Side-chain edits in a minibinder against a Paenibacillus putative quinol monooxygenase

This site on a putative quinol monooxygenase from Paenibacillus poses a mixed chemical problem. A binder must satisfy the backbone hydrogen bonds of an exposed strand while covering neighboring helices, where aromatic rings lie among amides and carboxylates. All structures and binding outcomes here are a model's predictions, not laboratory measurements.

Target sequence: MIMIQAHMYVHPSEREDFLEQIGILQRKTREEAGNLCCLLYEAVEEKNTFVSIEKWRNQAALNRHNNTDHFVGFFQIADGYWVKPFKAEVHEVPDAYEEAGTADKAEAETEMEAEAEEGAEAGEEAAAEAEPRQEAHQSSSADAV

Starting binder, 63 residues: LAWDPEFNLRLRKTVDPSGTRSVTFEFRPGLDPEIIRLLLSAHASDDDPEEFFEELRRRRRRR

Folding the sequences together gives this model.
């Protein structure tokens, strides 16, 4: 499983446009196969400081996401939002973690296709890639943050 | 963690005692979205940030 924490520091004048555009991005992202979670939080202590929490079944699902029109389109316009450098933390987490957030036990055992698709030399087990049934648990995975 | 002035990018890789691999990156405004995509693609399985920056230079020359 891949977990991402994206820290975004938004200019006060761009707040409304940022919230609109990231909302569109995240709604489309949650519809993608292999997305387990995509949520946005704002720091209580620091207005316009946001973190996005994303969870992906495997690297291939994340790679497909990175090539979507909604991902590419967002980052083409996002440059004007940041008052401080955009920061991302990407964690490669063993699939045992997903057991707590899903009931999709069959998908957890069938990973691997994602590794072959990317042609990556990474030896990581991809999480089960046919995780559209995570959408059957989508409320749980969306709230797993 | 080293800033590369050519790409306005900072990259760090860590492995915790549980074996969890982590990549942290920061970028300033003006970073090419293609570079963001490459960072998220986990090709950073190599622990050497210099090799990642060399790959970016190769891709730029190839274009």

The binder's second strand, from Arg21 to Phe27, pairs with the target strand spanning Phe86 to Glu92. Its first helix lies against target Asn63, Asn66, Phe71, Phe75 and Gln76. Each variant is made from, and compared with, the best design so far, called the reference. Edits always refer to the binder.

1. R37K changes a first-helix arginine that rests against target Asn66. The edit is expected to enhance affinity and is kept. Binder Lys37 holds that contact and hydrogen-bonds to target Asn67, while a shifted pose brings binder Pro29 against target Asp79. The shorter cation may fit these amides better.

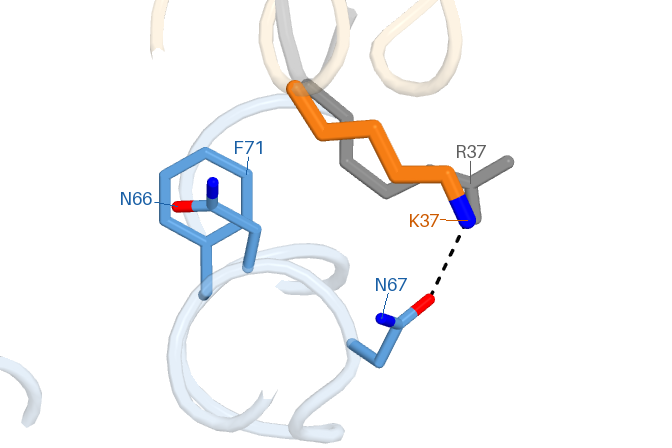
R37K beside target Asn66, Asn67 and Phe71, with the old side chain gray, the new one orange and target residues blue. These views use one predicted model apiece and draw its polar contacts as dashes; the discussion ignores those that don't recur across predictions.

2. F27L, L31M and S41E come together. Binder Phe27 meets target Phe86 through ring and backbone, loop residue Leu31 grazes target Asp79, and helix residue Ser41 brushes target Gln59 and Asn63. By the model, this variant is far less likely to bind, so the reference stands. No reliable placement emerges, leaving the cause open.

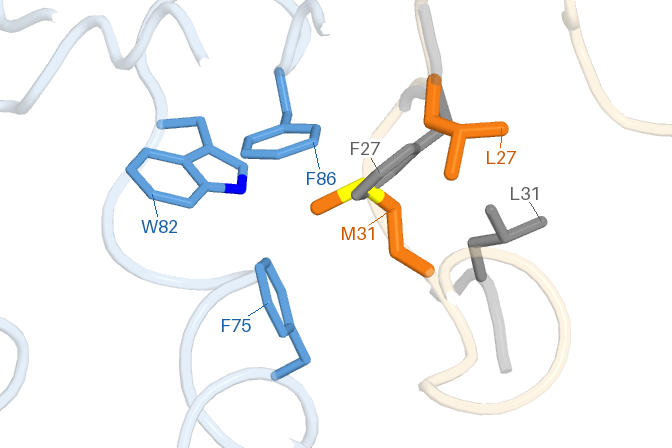
F27L and L31M with target Phe75, Trp82 and Phe86.

3. F27L and S41E replace the same ring beside target Phe86 and serine near target Asn63. The pair is expected to reduce affinity sharply and is dropped. Again the binder cannot be placed with confidence, so the loss does not require L31M.

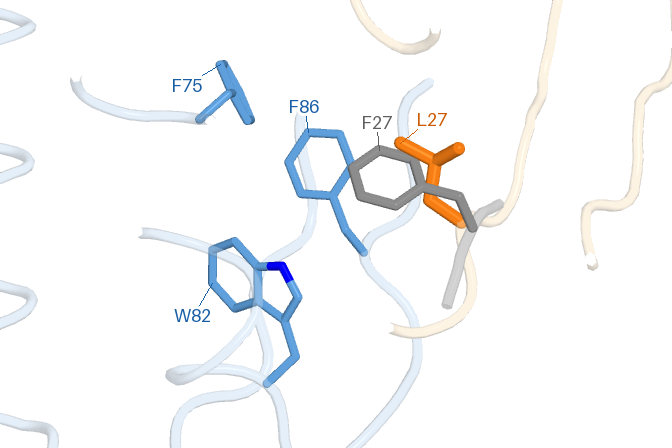
F27L with target Phe75, Trp82 and Phe86.

4. T20N and V23A alter the pairing strand, where Thr20 skims target Glu92 and Val93, and Val23 bonds to the backbone of target Val90. The variant is far more likely to bind, by the model, and becomes the reference. Binder Ala23 preserves the pairing, while target Glu92 gains contact with binder Asn20 and a further hydrogen bond from the binder's Arg21 backbone. This strand end may be better seated, though neither edit is isolated.

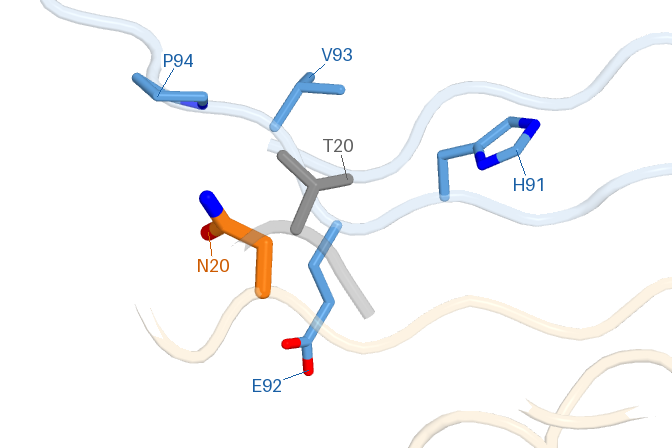
T20N near target His91, Glu92, Val93 and Pro94.

5. L31M, I36V and S41E change the loop and first helix. Leu31 grazes target Asp79, Ile36 leans on target Phe75, and Ser41 now hydrogen-bonds to target Asn63. Reduced affinity is expected, and the reference stays. In a shifted pose, Met31 brushes target Phe75, Val36 meets target Phe71 and Phe75, and Glu41 bonds to target Asn66. These contacts do not explain the loss.

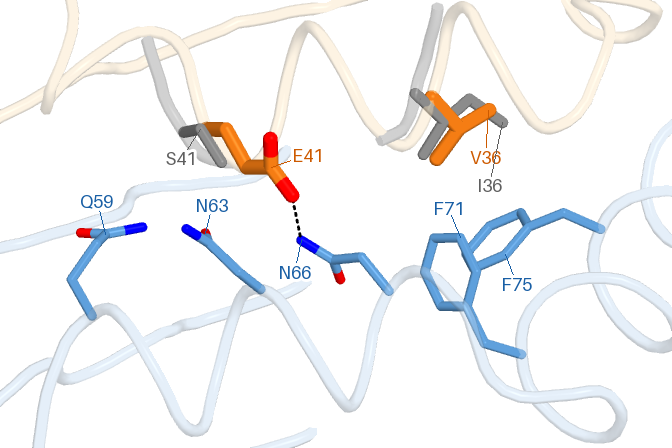
S41E and I36V with target Gln59, Asn63, Asn66, Phe71 and Phe75.

6. F27L and I36V shrink the side chains lying against target Phe86 and Phe75, respectively. The model makes binding far less likely, and the pair is set aside. The pose shifts and Val36 touches target Phe71 as well as Phe75, but Leu27 keeps only its backbone bond to target Phe86. Lost aromatic packing is a plausible cause.

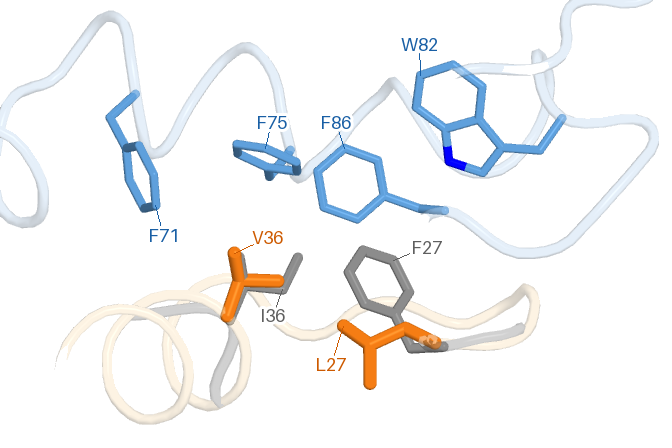
F27L and I36V with target Phe71, Phe75, Trp82 and Phe86.

7. I36V, S41E and R63Q replace the isoleucine against target Phe75, the serine bonded to target Asn63, and the binder's terminal arginine, which has no lasting partner. Together they are expected to enhance affinity, and all are carried forward. Val36 stays on target Phe75, Glu41 lies along target Asn63 and bonds to Asn66, and binder Gln63 remains free. Glutamate's reach may help, but variant 5 makes that bond too, so the difference lies in omitting L31M or adding R63Q.

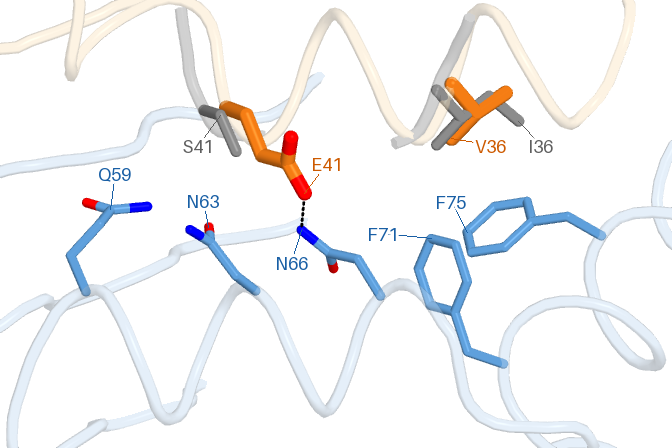
S41E and I36V beside target Asn63, Asn66, Phe71 and Phe75.

8. F27Y adds a hydroxyl to the ring against target Phe86, and E41D shortens the acid bonded to target Asn66. This variant is less likely to bind, by the model, and is dropped. Tyr27 retains the old contacts, whereas Asp41 leaves target Asn63 and Asn66 to bond with Gln59. Shorter reach may be responsible, although the hydroxyl could also carry a cost.

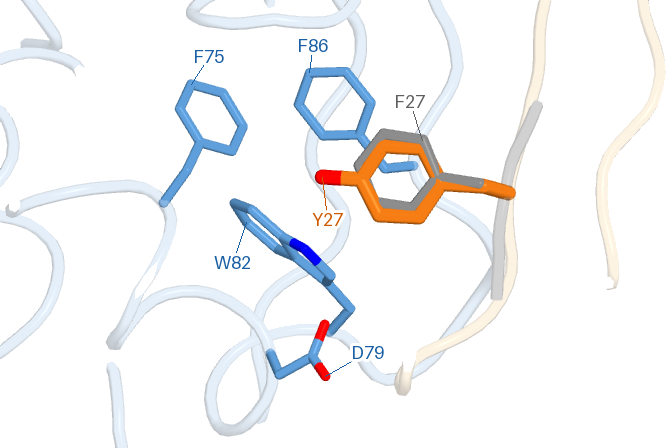
F27Y with target Phe75, Asp79, Trp82 and Phe86, the old binder laid onto the new pose.

9. R21M and R28F remove charges from the strand. Arg21 forms a salt bridge and backbone bonds with target Glu92, while Arg28 skims target Pro85. A large reduction in affinity is expected, so both arginines stay. The model finds no dependable arrangement for the complex. Losing the salt bridge may matter, but the edits cannot be separated.

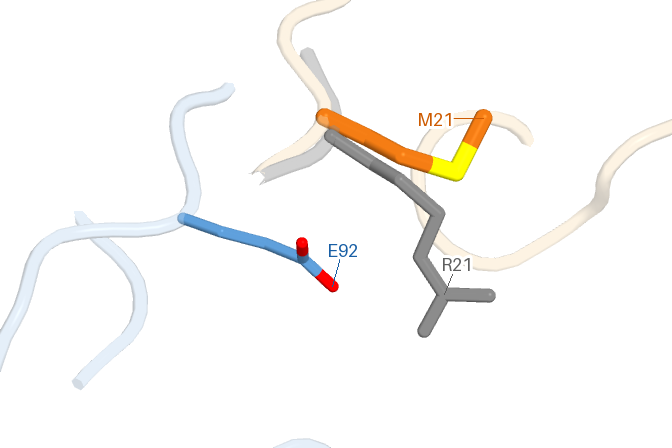
R21M beside target Glu92.

10. A44G removes a loop methyl group that rests on target Gln59. By the model, binding becomes far less likely, and alanine is retained. Gly44 has no persistent contact, and binder Glu41 loses its bond to target Asn66, despite added strand contacts with target Lys87 and Pro85. The methyl probably supplies packing and may also restrain the backbone.

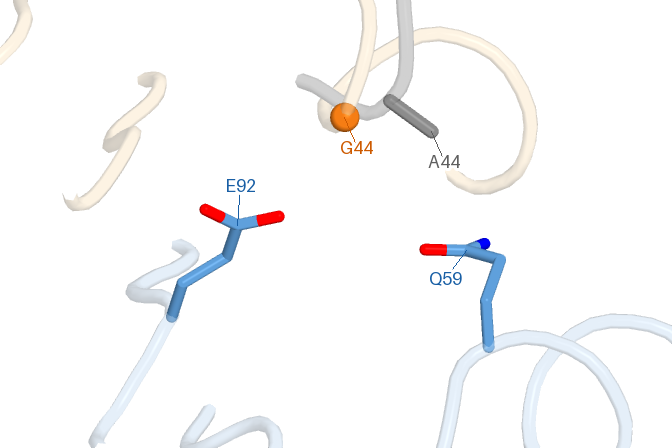
A44G with target Gln59 and Glu92.

11. G30H replaces a loop glycine whose backbone bonds to target Asp79, and L40I reshapes a helix side chain against target Asn66 and Phe71. The edits are expected to reduce affinity greatly and are discarded. His30 touches target Gln76 and Asp79 without that bond, while Ile40 keeps target Phe71 and trades Asn66 for Leu62. The missing bond or the branching close to the helix backbone could be responsible.

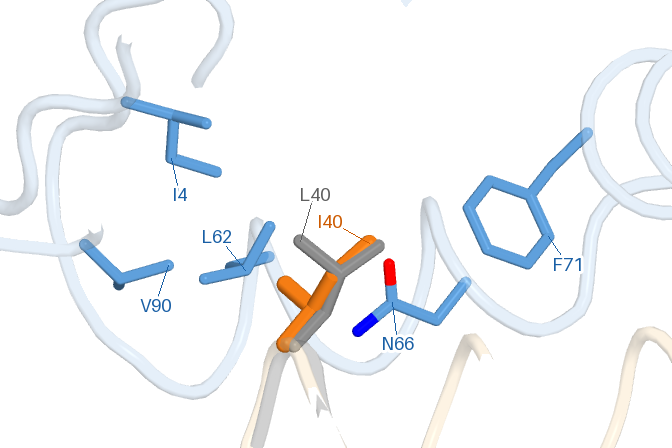
L40I among target Ile4, Leu62, Asn66, Phe71 and Val90.

12. T24Y and L40Y replace the strand threonine on target Glu89 and the helix leucine on target Asn66 and Phe71. The result is more likely to bind, by the model, and becomes the reference. Tyr24 spans target Glu89 and His91, Tyr40 reaches target Ile4, Phe71, Phe75 and Phe86, and binder Phe27 gains target Phe75. Fuller coverage of the aromatic patch may explain the gain, though either edit could contribute. Tyr40 also contacts and hydrogen-bonds to target Ala127 and Ala128, doubtful partners in a probably flexible tail.

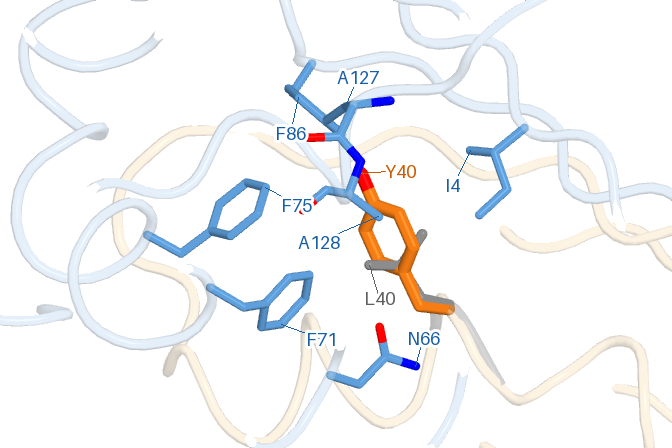
L40Y with target Ile4, Phe71, Phe75, Phe86, Ala127 and Ala128, the old binder laid onto the new pose.

13. L31M changes the leucine grazing target Asp79, and E54A neutralizes a second-helix residue with no regular target partner. Expected affinity is about the same, so the reference stands. Met31 and Ala54 engage the target as little as their predecessors, and binder Pro29 leaves target Asp79 without evident cost.

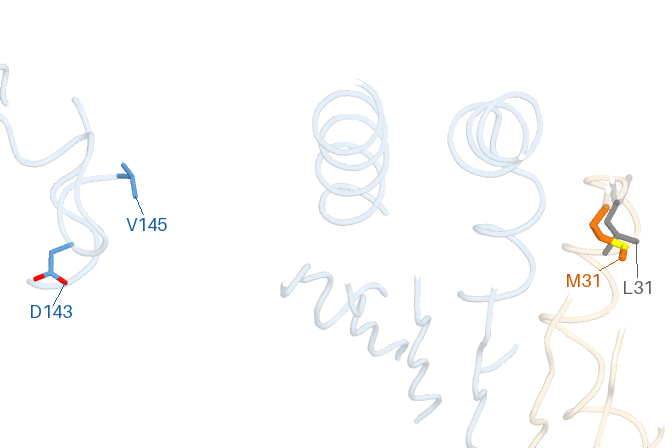
L31M with target Asp143 and Val145.

14. R28D reverses a charge near target Pro85, and A44G removes the methyl on target Gln59. The model rates this variant far less likely to bind, and it is dropped. Asp28 still skims target Pro85, Gly44 loses target Gln59, and binder Phe27 and Tyr40 lose target Phe75 and Phe86, respectively. A new salt bridge from binder Glu26 to target Lys87 apparently cannot compensate. Given variant 10, glycine alone could account for the loss.

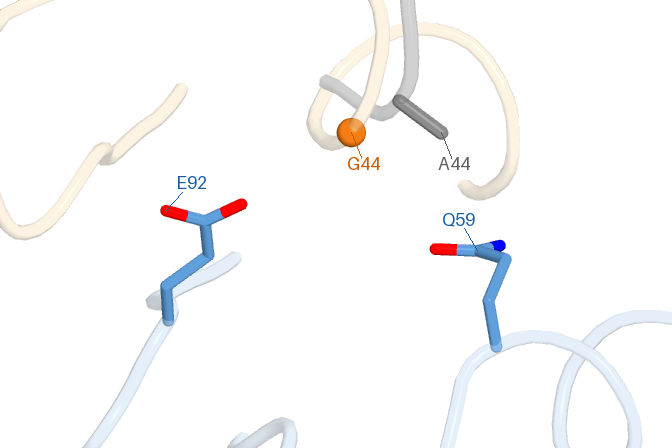
A44G near target Gln59 and Glu92.

15. F27D replaces the ring against target Phe75 and Phe86, and P29L replaces the loop proline on target Asp79. Affinity is expected to fall steeply, leaving the reference unchanged. No trustworthy pose results. A carboxylate among aromatic rings would be costly to bury, and losing proline may also loosen the loop.

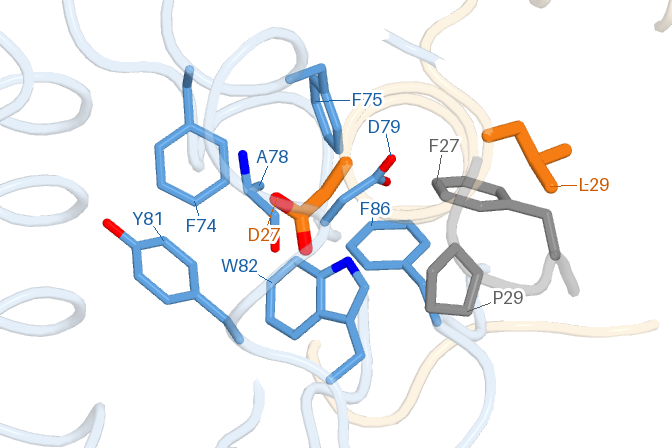
F27D and P29L laid onto the earlier pose, with target Phe75, Asp79, Trp82 and Phe86.

16. R21F replaces the arginine salt-bridged to target Glu92, and E41R replaces the glutamate bonded to target Asn66. They are expected to reduce affinity, and neither is kept. Phe21 preserves only the backbone bonds, Arg41 merely brushes the target's amides, and binder Tyr40 exchanges target Phe86 for Asn66. The lost polar side-chain interactions are a likely cause.

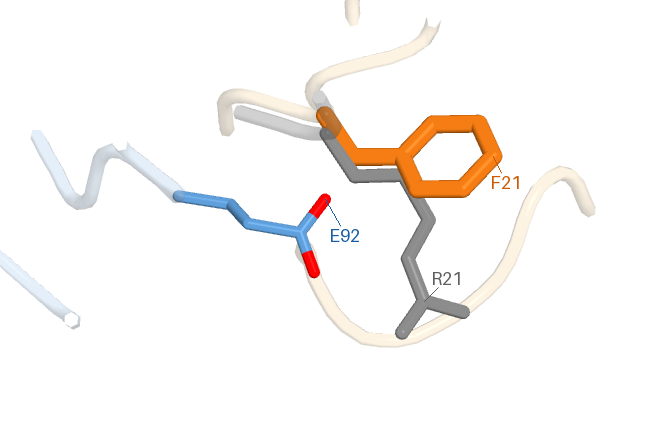
R21F beside target Glu92.

17. A44G, alone on the present reference, takes away the methyl against target Gln59. Binding is far less likely, by the model, and Ala44 stays. Gly44 finds no stable partner and other contacts hold, which strengthens the inference that alanine matters locally.

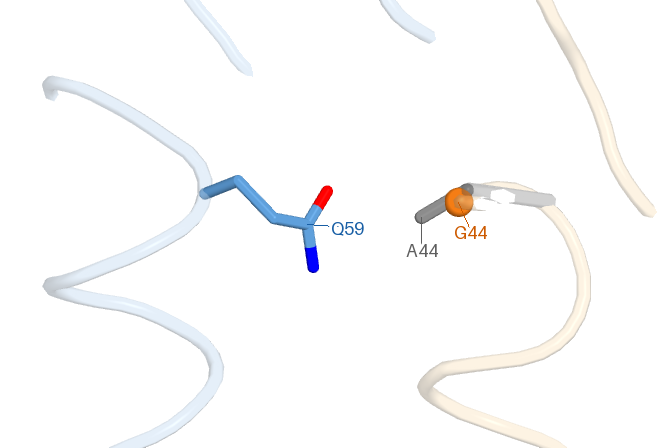
A44G beside target Gln59.

18. G30P and L31M edit the loop at target Asp79, which Gly30 bonds through its backbone and Leu31 only grazes. The pair is expected to enhance affinity and enters the reference. The backbone bond passes to binder Met31, Pro30 makes only glancing contact, and binder Val36 gains target Phe71. Proline cannot donate a backbone hydrogen bond, but it may shape the loop so that its neighbor can. G30P is not tested alone.

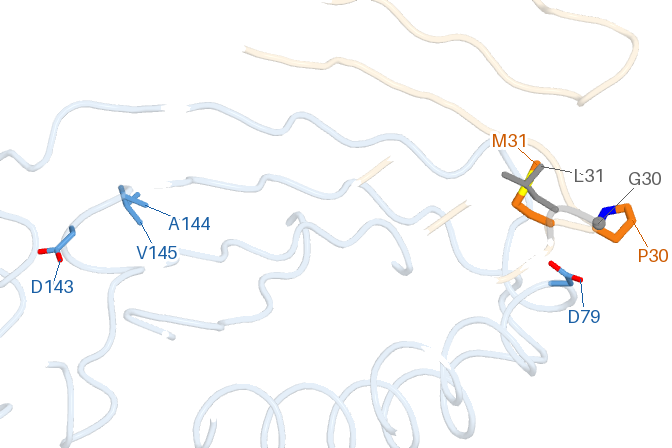
L31M and G30P with target Asp79, Asp143, Ala144 and Val145.

19. F27L and A44G trim the ring against target Phe75 and Phe86 and the methyl against target Gln59. This variant is less likely to bind, by the model, and is not adopted. Leu27 keeps only backbone pairing, Gly44 disengages, and binder Tyr40 loses target Phe75. Binder Met31 now meets target Phe75, Trp82 and Phe86, perhaps partly replacing the missing ring.

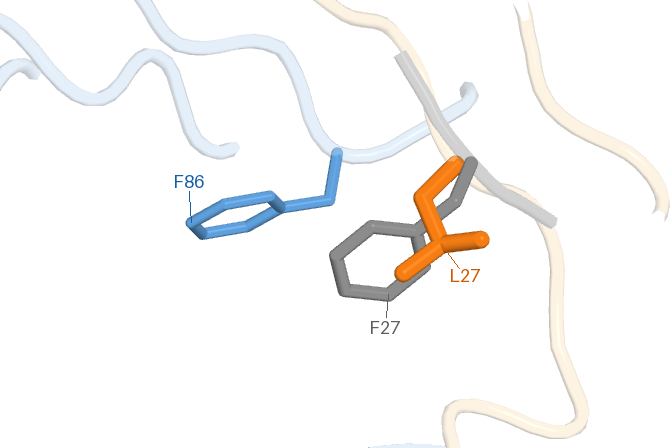
F27L with target Phe86, the old binder laid onto the new pose.

The best design is variant 18, which by the model is far more likely to bind than the start and has a confidently predicted interface. It carries T20N, V23A, T24Y, G30P, L31M, I36V, R37K, L40Y, S41E and R63Q.

Final sequence: LAWDPEFNLRLRKTVDPSGNRSAYFEFRPPMDPEIVKLLYEAHASDDDPEEFFEELRRRRRRQ

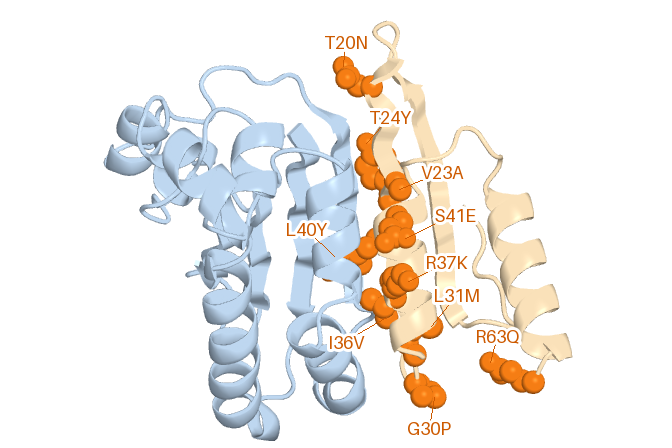
The final complex, target pale blue and binder pale orange, with side chains that differ from the start as orange spheres.

The predictions favor a binder strand whose backbone at positions 21, 23, 25 and 27 pairs with target Glu92, Val90, Ala88 and Phe86. Along that strand they favor Asn20 and a cationic Arg21 beside target Glu92, a small Ala23, and Tyr24 across target Glu89 and His91. The target's patch of Phe71, Phe75 and Phe86 is best served by aromatic rings at binder positions 27 and 40, with a compact hydrophobic residue at 36.

Around this core, the model prefers polar groups of suitable reach: binder Lys37 for target Asn67 and binder Glu41 for target Asn66. It also favors a loop that offers a backbone bond to target Asp79, as binder Pro30 and Met31 together allow, and the methyl of binder Ala44 against target Gln59. Only the preferences at 37 and 44 rest on single edits, so the others are less certain. The predictions argue against binder glycine at 44, leucine or aspartate at 27, hydrophobic replacements for Arg21, a shorter or oppositely charged residue at 41, and His30 combined with Ile40.